# Designing a nanobody against Chlamydiia thioredoxin

The starting design was a 122-residue nanobody (VHH) modelled against a thioredoxin from Chlamydiia. All structures and binding effects described here were computed, and only experiments could confirm them.

Target sequence: MAESELIEQLDDGNFASFINEGVVLVDFFAEWCGPCRMLGPILKQVAEEMQGKARIAQVDIDKAQEVTAKEEIASVPTLVLYKNGEEINRIVGLKDADALSRLISSAL

Starting nanobody: QVQLQESGGGLVQAGGSLRLSCAASGRTFSDYDMGWFRQAPGKEREFVAAVDWDGSTTYNADSVKGRFTISRDNAKNTVSLQMNSLKPEDTAVYYCAAADRSEDGSHLTLYWGQGTQVTVSS

The predicted pose of the binder on its target:
């Protein structure tokens, strides 16, 4: 998990409204997942780089079970890129900051 | 694609014991870290215990430490949860979970059982 004021923590109640506008990268994670913990610092770096361009958020699959099921998340971490509420890409697994920045930039 | 089936749930009085079992099929069991989670009505799913693929390391949530013991039997493709000194707050649906680590270690693929009800009466 990533602790940053730039990274919004989403649940079943606020997910849909948060992803509805702009470019949003959502990290689906679990607290017990080692690769997920490694992604935290990378997301902080990407969130700083993308400030004003795209938003970064996280969903804890154990807390947001309805969203997790609806988005068909079977692996953690899974990163889903949304543009104006529509999923436009997803990647599974730990990625470095350059890979995530390129992914987000492709939607800007 | 591992398939998981829990058993051993039921009704028990506070202070009593139960042993949950989870049978795995479909894939090589020793590929998975195994765990137990629980969910009470109106609450978030909660981690209970985990054991690594070879059984060498176990983890317990603080709320069950000293009372619950996870174990696995790779020859029988089972993971078990021995629950002692049960309390009403342990009442929940208990889920067996398997985590398959990808070859490059970048992610975990998750498989869940159907759950078994444990009810602890006061």

Numbering ran sequentially along each chain, without an antibody scheme. The nanobody's CDR3 loop lay along the thioredoxin's Trp32 and Cys33 and two nearby loops. Backbone hydrogen bonds joined binder Ser106 to target Leu94, binder Leu108 to target Val76, and binder Leu110 to target Ala74, with His107 and Thr109 making contacts in between.

The nanobody framework took part too. Its Phe37 rested against target Trp32, Gln39 hydrogen-bonded to target Gln65, Glu44 lay against target Lys63, and Arg45 formed a salt bridge with target Asp62. Each step made one swap in the current lead, the best design up to that point, and was compared with it.

## Step 1: H107Y

H107Y, in CDR3, ranked far lower than the starting design. His107 had lain against target Val92 and Gly93, but with the larger tyrosine ring the nanobody could not be placed reliably. The old contacts did not explain why, and the swap was dropped.

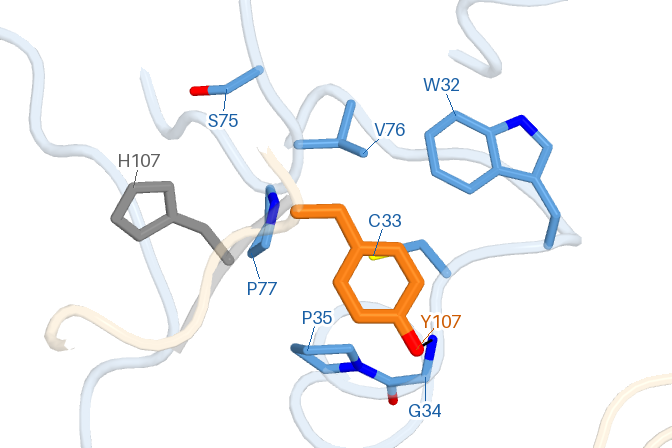
H107Y near target Ser75, Val76 and Pro77, with the old side chain in gray, the new one in orange and target residues in blue. Throughout, dashed lines are the polar contacts of just the one model drawn; a bond that most other predictions lack is treated as absent in the text.

## Step 2: T109A

T109A was predicted to destabilize the complex severely. Thr109 had hydrogen-bonded to target Ser75, and the alanine variant had no dependable binding mode. Alanine lacks both the hydroxyl and the branching that suits an extended backbone, and either loss may have mattered.

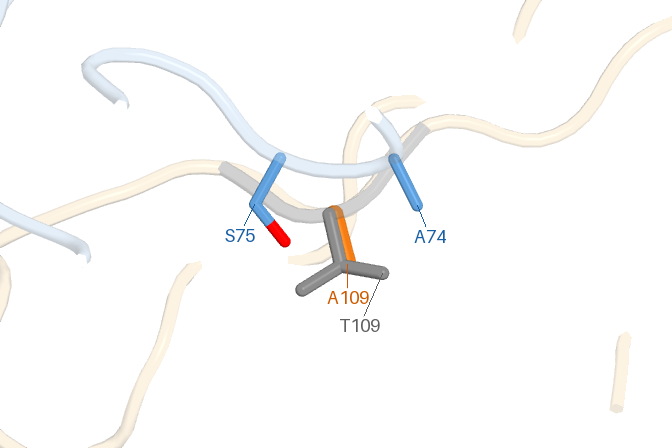
T109A beside target Ala74 and Ser75.

## Step 3: S106Y

With S106Y, predicted affinity fell sharply. Ser106 had sat against target Gly93 and Leu94 while bonding to the latter through its backbone. Tyrosine could in principle make the same bond, yet no trustworthy pose emerged, so Ser106 stayed.

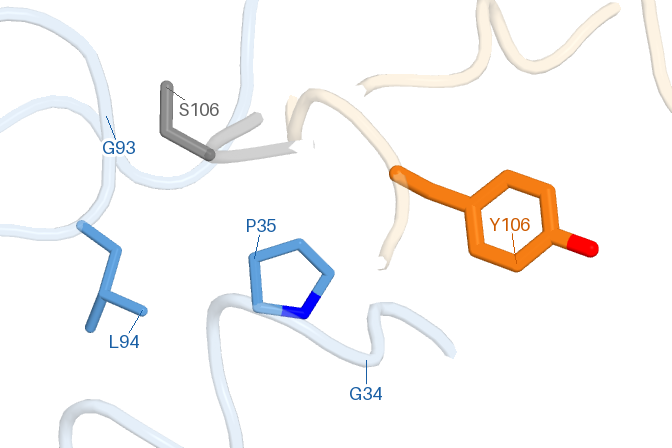
S106Y near target Pro35, Gly93 and Leu94, with the variant laid onto the earlier design's pose.

## Step 4: G105L

The calculation strongly disfavored G105L. Gly105 in CDR3 had only grazed target Pro35, and leucine left the binding mode uncertain. Glycine can adopt backbone angles that are costly for other residues, so its role may have been to shape the loop.

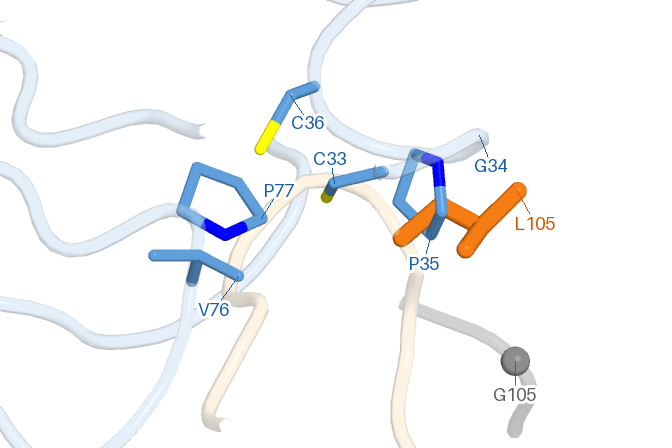
G105L near target Gly34, Pro35 and Cys36, with the variant overlaid on the earlier design's pose.

## Step 5: H107P

H107P underperformed badly in silico. Where histidine had met target Val92 and Gly93, proline gave no reliable placement. Proline restricts the backbone and has no amide hydrogen, which plausibly made it a poor fit between neighbors that both bonded to the target through their backbones.

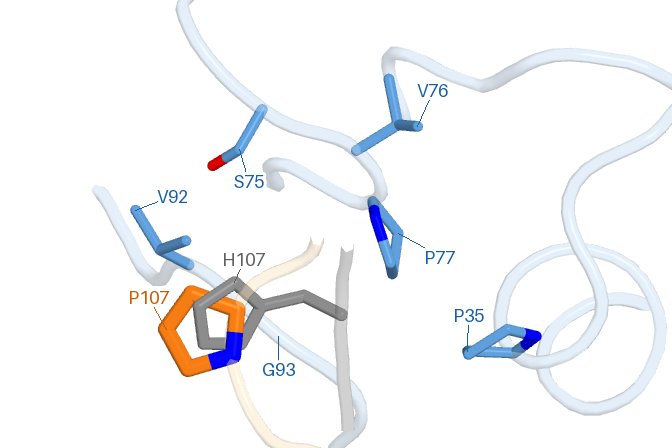
H107P among target Ser75, Pro77, Val92 and Gly93.

## Step 6: A99F

A99F was predicted to stabilize the complex and became the current lead. Ala99, early in CDR3, had scarcely reached target Trp32, whereas phenylalanine settled against it. The new ring probably covered more of the tryptophan's nonpolar surface, complementing binder Phe37, Leu108 and Leu110.

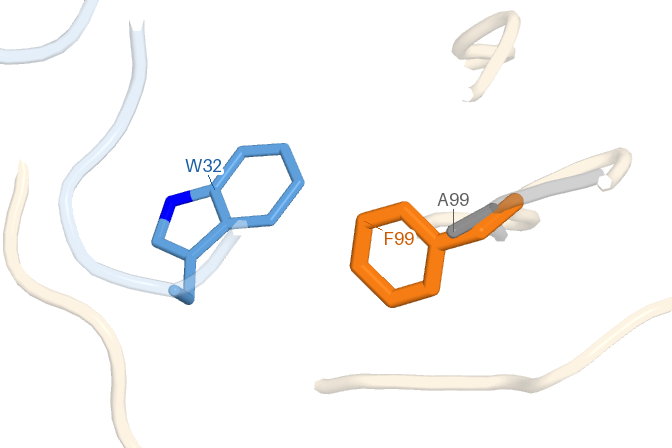
A99F next to target Trp32.

## Step 7: L108S

L108S ranked far below the current lead. Leu108 had nestled against target Trp32 and Cys33 and made a backbone bond to target Val76, but the serine variant could not be docked with confidence. A small polar side chain presumably left this hydrophobic spot unfilled.

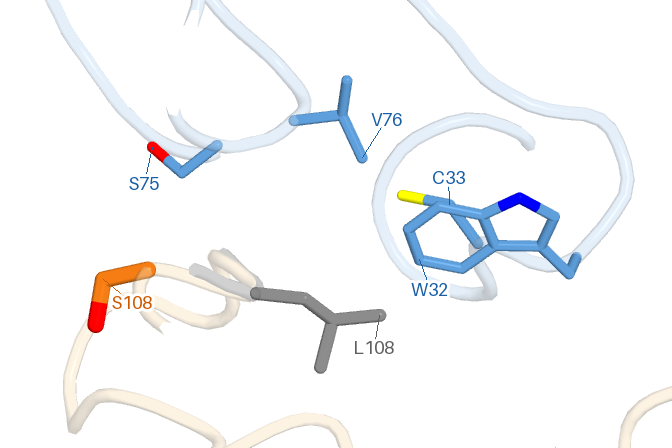
L108S near target Trp32, Cys33 and Val76.

## Step 8: S106R

S106R was heavily disfavored by the calculation. Serine had touched target Gly93 and Leu94 and bonded to the Leu94 backbone, while the long, charged arginine produced no convincing pose. That left the cause unclear, and serine was kept.

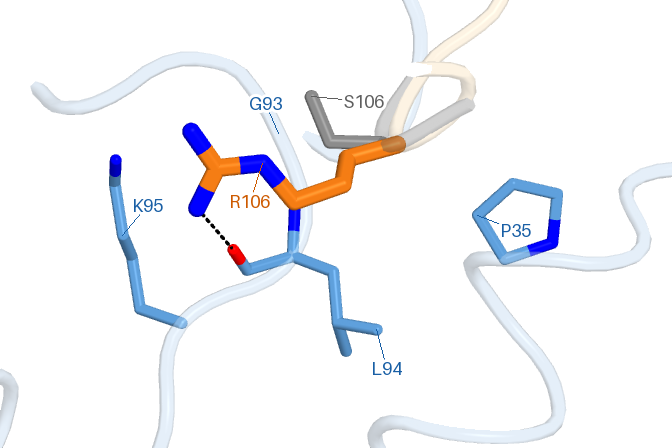
S106R near target Gly93, Leu94 and Lys95.

## Step 9: L108I

Predicted affinity rose with L108I, which joined Phe99 in the current lead. Isoleucine kept leucine's contact with target Trp32 and the backbone bond to target Val76, though the Cys33 contact was absent from this model. In the framework, Arg45 gained hydrogen bonds to the backbones of target Ile61 and Asp62.

Isoleucine is as hydrophobic as leucine but branches closer to the backbone, which favors an extended chain. It may have steadied the loop and let the whole nanobody seat better.

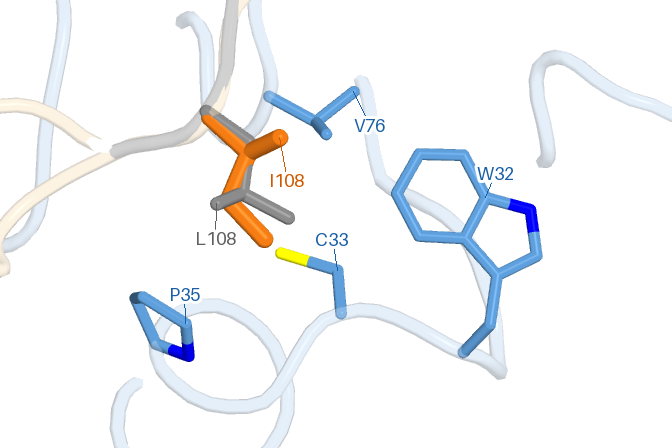
L108I near target Trp32, Cys33, Pro35 and Val76.

## Step 10: H107M

H107M ranked about level with the current lead. Methionine kept histidine's contact with target Val92 but lost the one with Gly93, while binder Ile108 picked up target Pro35. These changes may have offset each other, and His107 stayed.

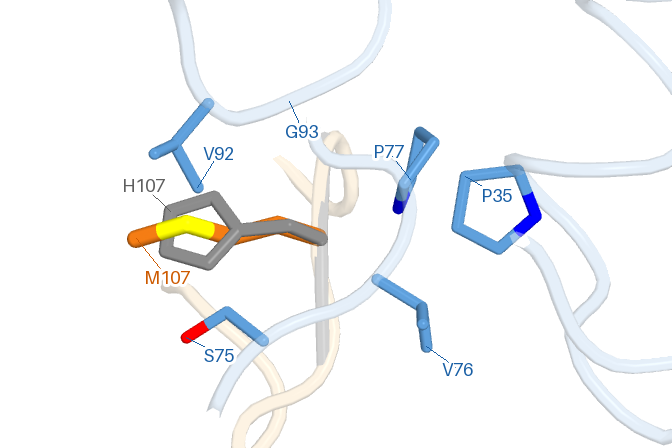
H107M near target Pro35, Val92 and Gly93.

## Step 11: F99S

F99S sent predicted affinity steeply down. Phenylalanine had leaned on target Trp32, whereas serine made no lasting contact with the target. Together with the earlier gain over alanine, this suggested that position 99 needed a large nonpolar side chain to reach the tryptophan. Phe99 was retained.

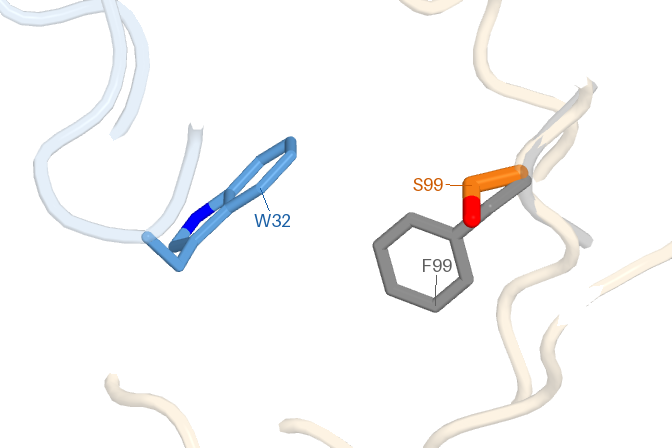
F99S next to target Trp32.

## Step 12: H107Y

H107Y, now made alongside Phe99 and Ile108, outperformed the current lead in silico and replaced it. Tyrosine preserved histidine's contacts with target Val92 and Gly93 and also reached target Ser75, apparently bridging the two target loops with its longer side chain.

The same swap had ranked far lower in step 1. Its value therefore depended on the rest of CDR3, perhaps because the intervening swaps positioned the loop to accommodate the ring.

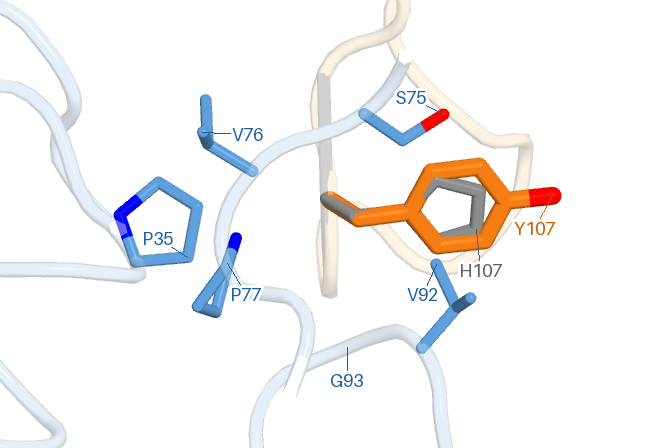
H107Y among target Ser75, Val92 and Gly93.

## Step 13: L110Q

L110Q was predicted to destabilize the complex greatly and was discarded. Leu110 had lain against target Trp32 and bonded to the backbone of target Ala74. Glutamine held no steady contact, and the nanobody shifted.

In the new pose, binder Phe47 and Tyr59 met target Trp32, and binder Asp104 made a backbone bond to target Leu94. However, binder Gln39 lost its bond to target Gln65, Glu44 left target Lys63, and Arg45 lost its bond to target Ile61. A polar amide seemed unable to replace leucine as an anchor beside the tryptophan.

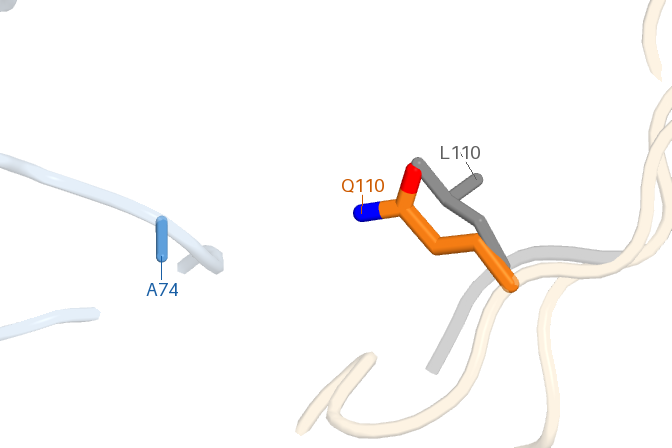
L110Q near target Ala74, with the old binder laid onto the new pose.

## Step 14: I108L

The reversion I108L ranked much lower than the current lead. Ile108 had been touching target Trp32 and Cys33 and bonding to the Val76 backbone, but restoring leucine left no credible pose. Leucine had been workable next to His107, yet both designs pairing it with Tyr107 fared poorly. This suggested that the tyrosine relied on Ile108, which stayed.

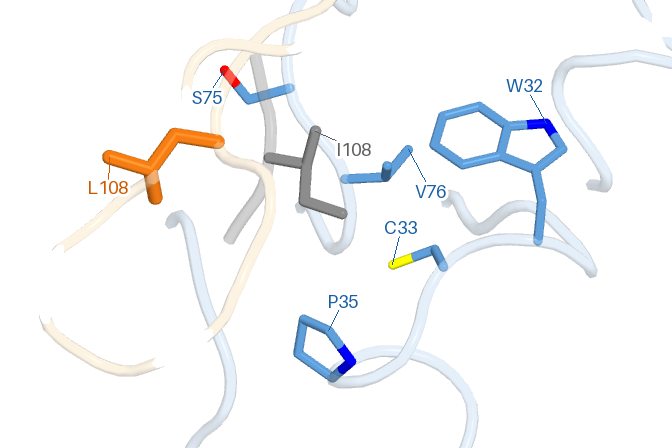
I108L near target Trp32, Cys33 and Val76, with the variant superimposed on the earlier design's pose.

## Step 15: S106F

S106F left predicted affinity essentially unchanged and was not adopted. Like serine, phenylalanine touched target Gly93 and Leu94 and kept the backbone bond to Leu94. Bulk alone therefore could not explain the tyrosine and arginine results, although those swaps had been made in earlier leads that may have been less forgiving.

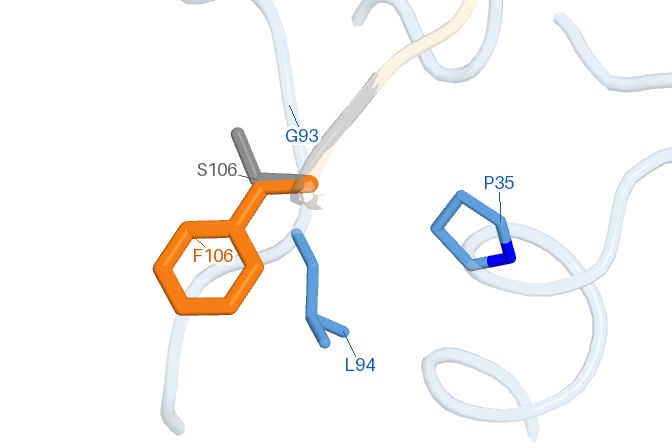
S106F near target Pro35, Gly93 and Leu94.

## Step 16: Y107W

Y107W underperformed the current lead in silico, so tyrosine stayed. Tryptophan still lay against target Val92 and Gly93 but gave up the contact with Ser75. Its broader ring system seemed less suited to spanning the two loops.

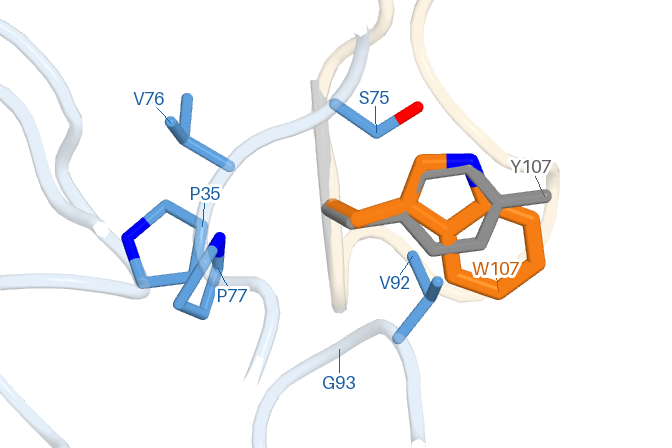
Y107W among target Ser75, Val92 and Gly93.

## Step 17: I108Y

The calculation disfavored I108Y. Tyrosine maintained the backbone bond to target Val76 but lost isoleucine's contacts with target Trp32 and Cys33. Binder Phe47 gained a contact with that tryptophan, evidently without making up the difference. The site appeared to suit a compact aliphatic group better than a long aromatic one.

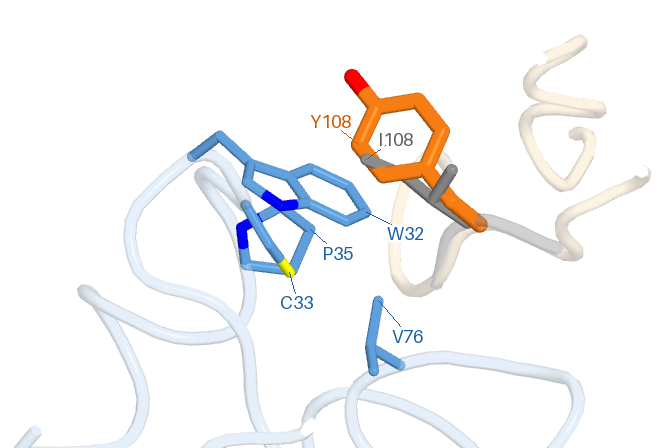
I108Y near target Trp32, Cys33 and Val76.

## Step 18: L110G

With L110G, predicted affinity fell a long way. Leucine had supplied a contact with target Trp32 and a backbone bond to target Ala74, and the glycine variant had no well-defined pose. As with glutamine, the loss of hydrophobic cover was a likely cause, perhaps compounded by a floppier backbone.

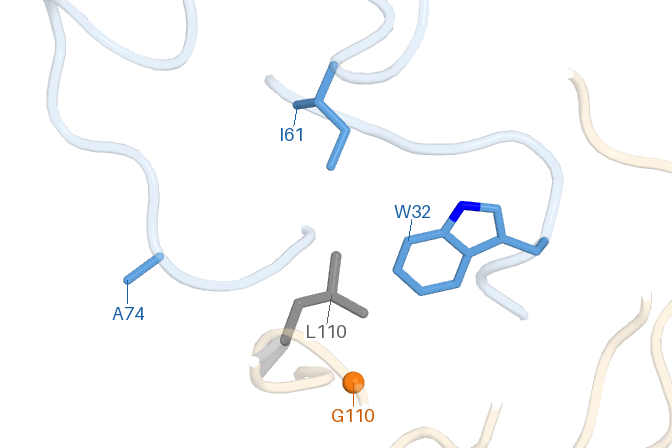
L110G near target Trp32, Ile61 and Ala74.

## The final design

The best design was the lead from step 12, carrying A99F+H107Y+L108I. It ranked far higher than the starting nanobody, and its interface was predicted with confidence.

Final nanobody: QVQLQESGGGLVQAGGSLRLSCAASGRTFSDYDMGWFRQAPGKEREFVAAVDWDGSTTYNADSVKGRFTISRDNAKNTVSLQMNSLKPEDTAVYYCAAFDRSEDGSYITLYWGQGTQVTVSS

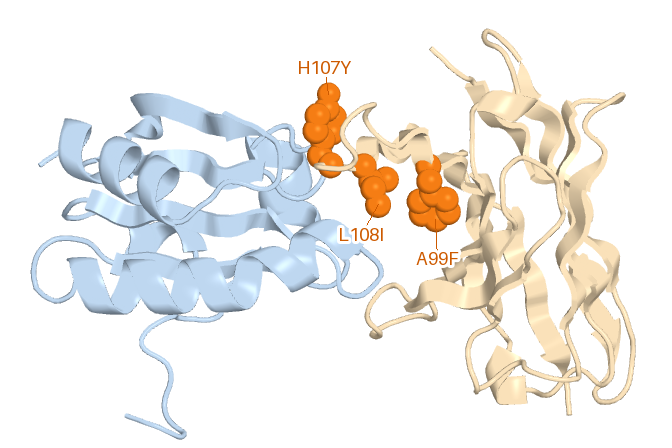
The whole final complex, with the target in pale blue, the binder in pale orange and the side chains that differ from the start as orange spheres.

## What this target wanted from a binder

Above all, the predictions favored hydrophobic cover for target Trp32, supplied by binder Phe37, Phe99, Ile108 and Leu110. Position 99 did best with an aromatic ring, 108 with compact, branched isoleucine, and 110 with leucine. Small or polar replacements at these CDR3 positions were strongly disfavored, and tyrosine at 108 also ranked lower.

The favored designs kept backbone bonds from binder positions 106, 108 and 110 to target Leu94, Val76 and Ala74. Gly105 and the hydrogen-bonding Thr109 were worth preserving, and proline at 107 was best avoided. Tyrosine was preferred at 107, where it spanned target Ser75, Val92 and Gly93, but only in the company of Ile108. Nothing tried at 106 improved on serine, with phenylalanine tolerated and tyrosine and arginine disfavored in earlier leads.

Framework residues Gln39, Glu44 and Arg45 held the target's Ile61 to Gln65 stretch in the final model. They were never swapped, so their individual importance remained untested.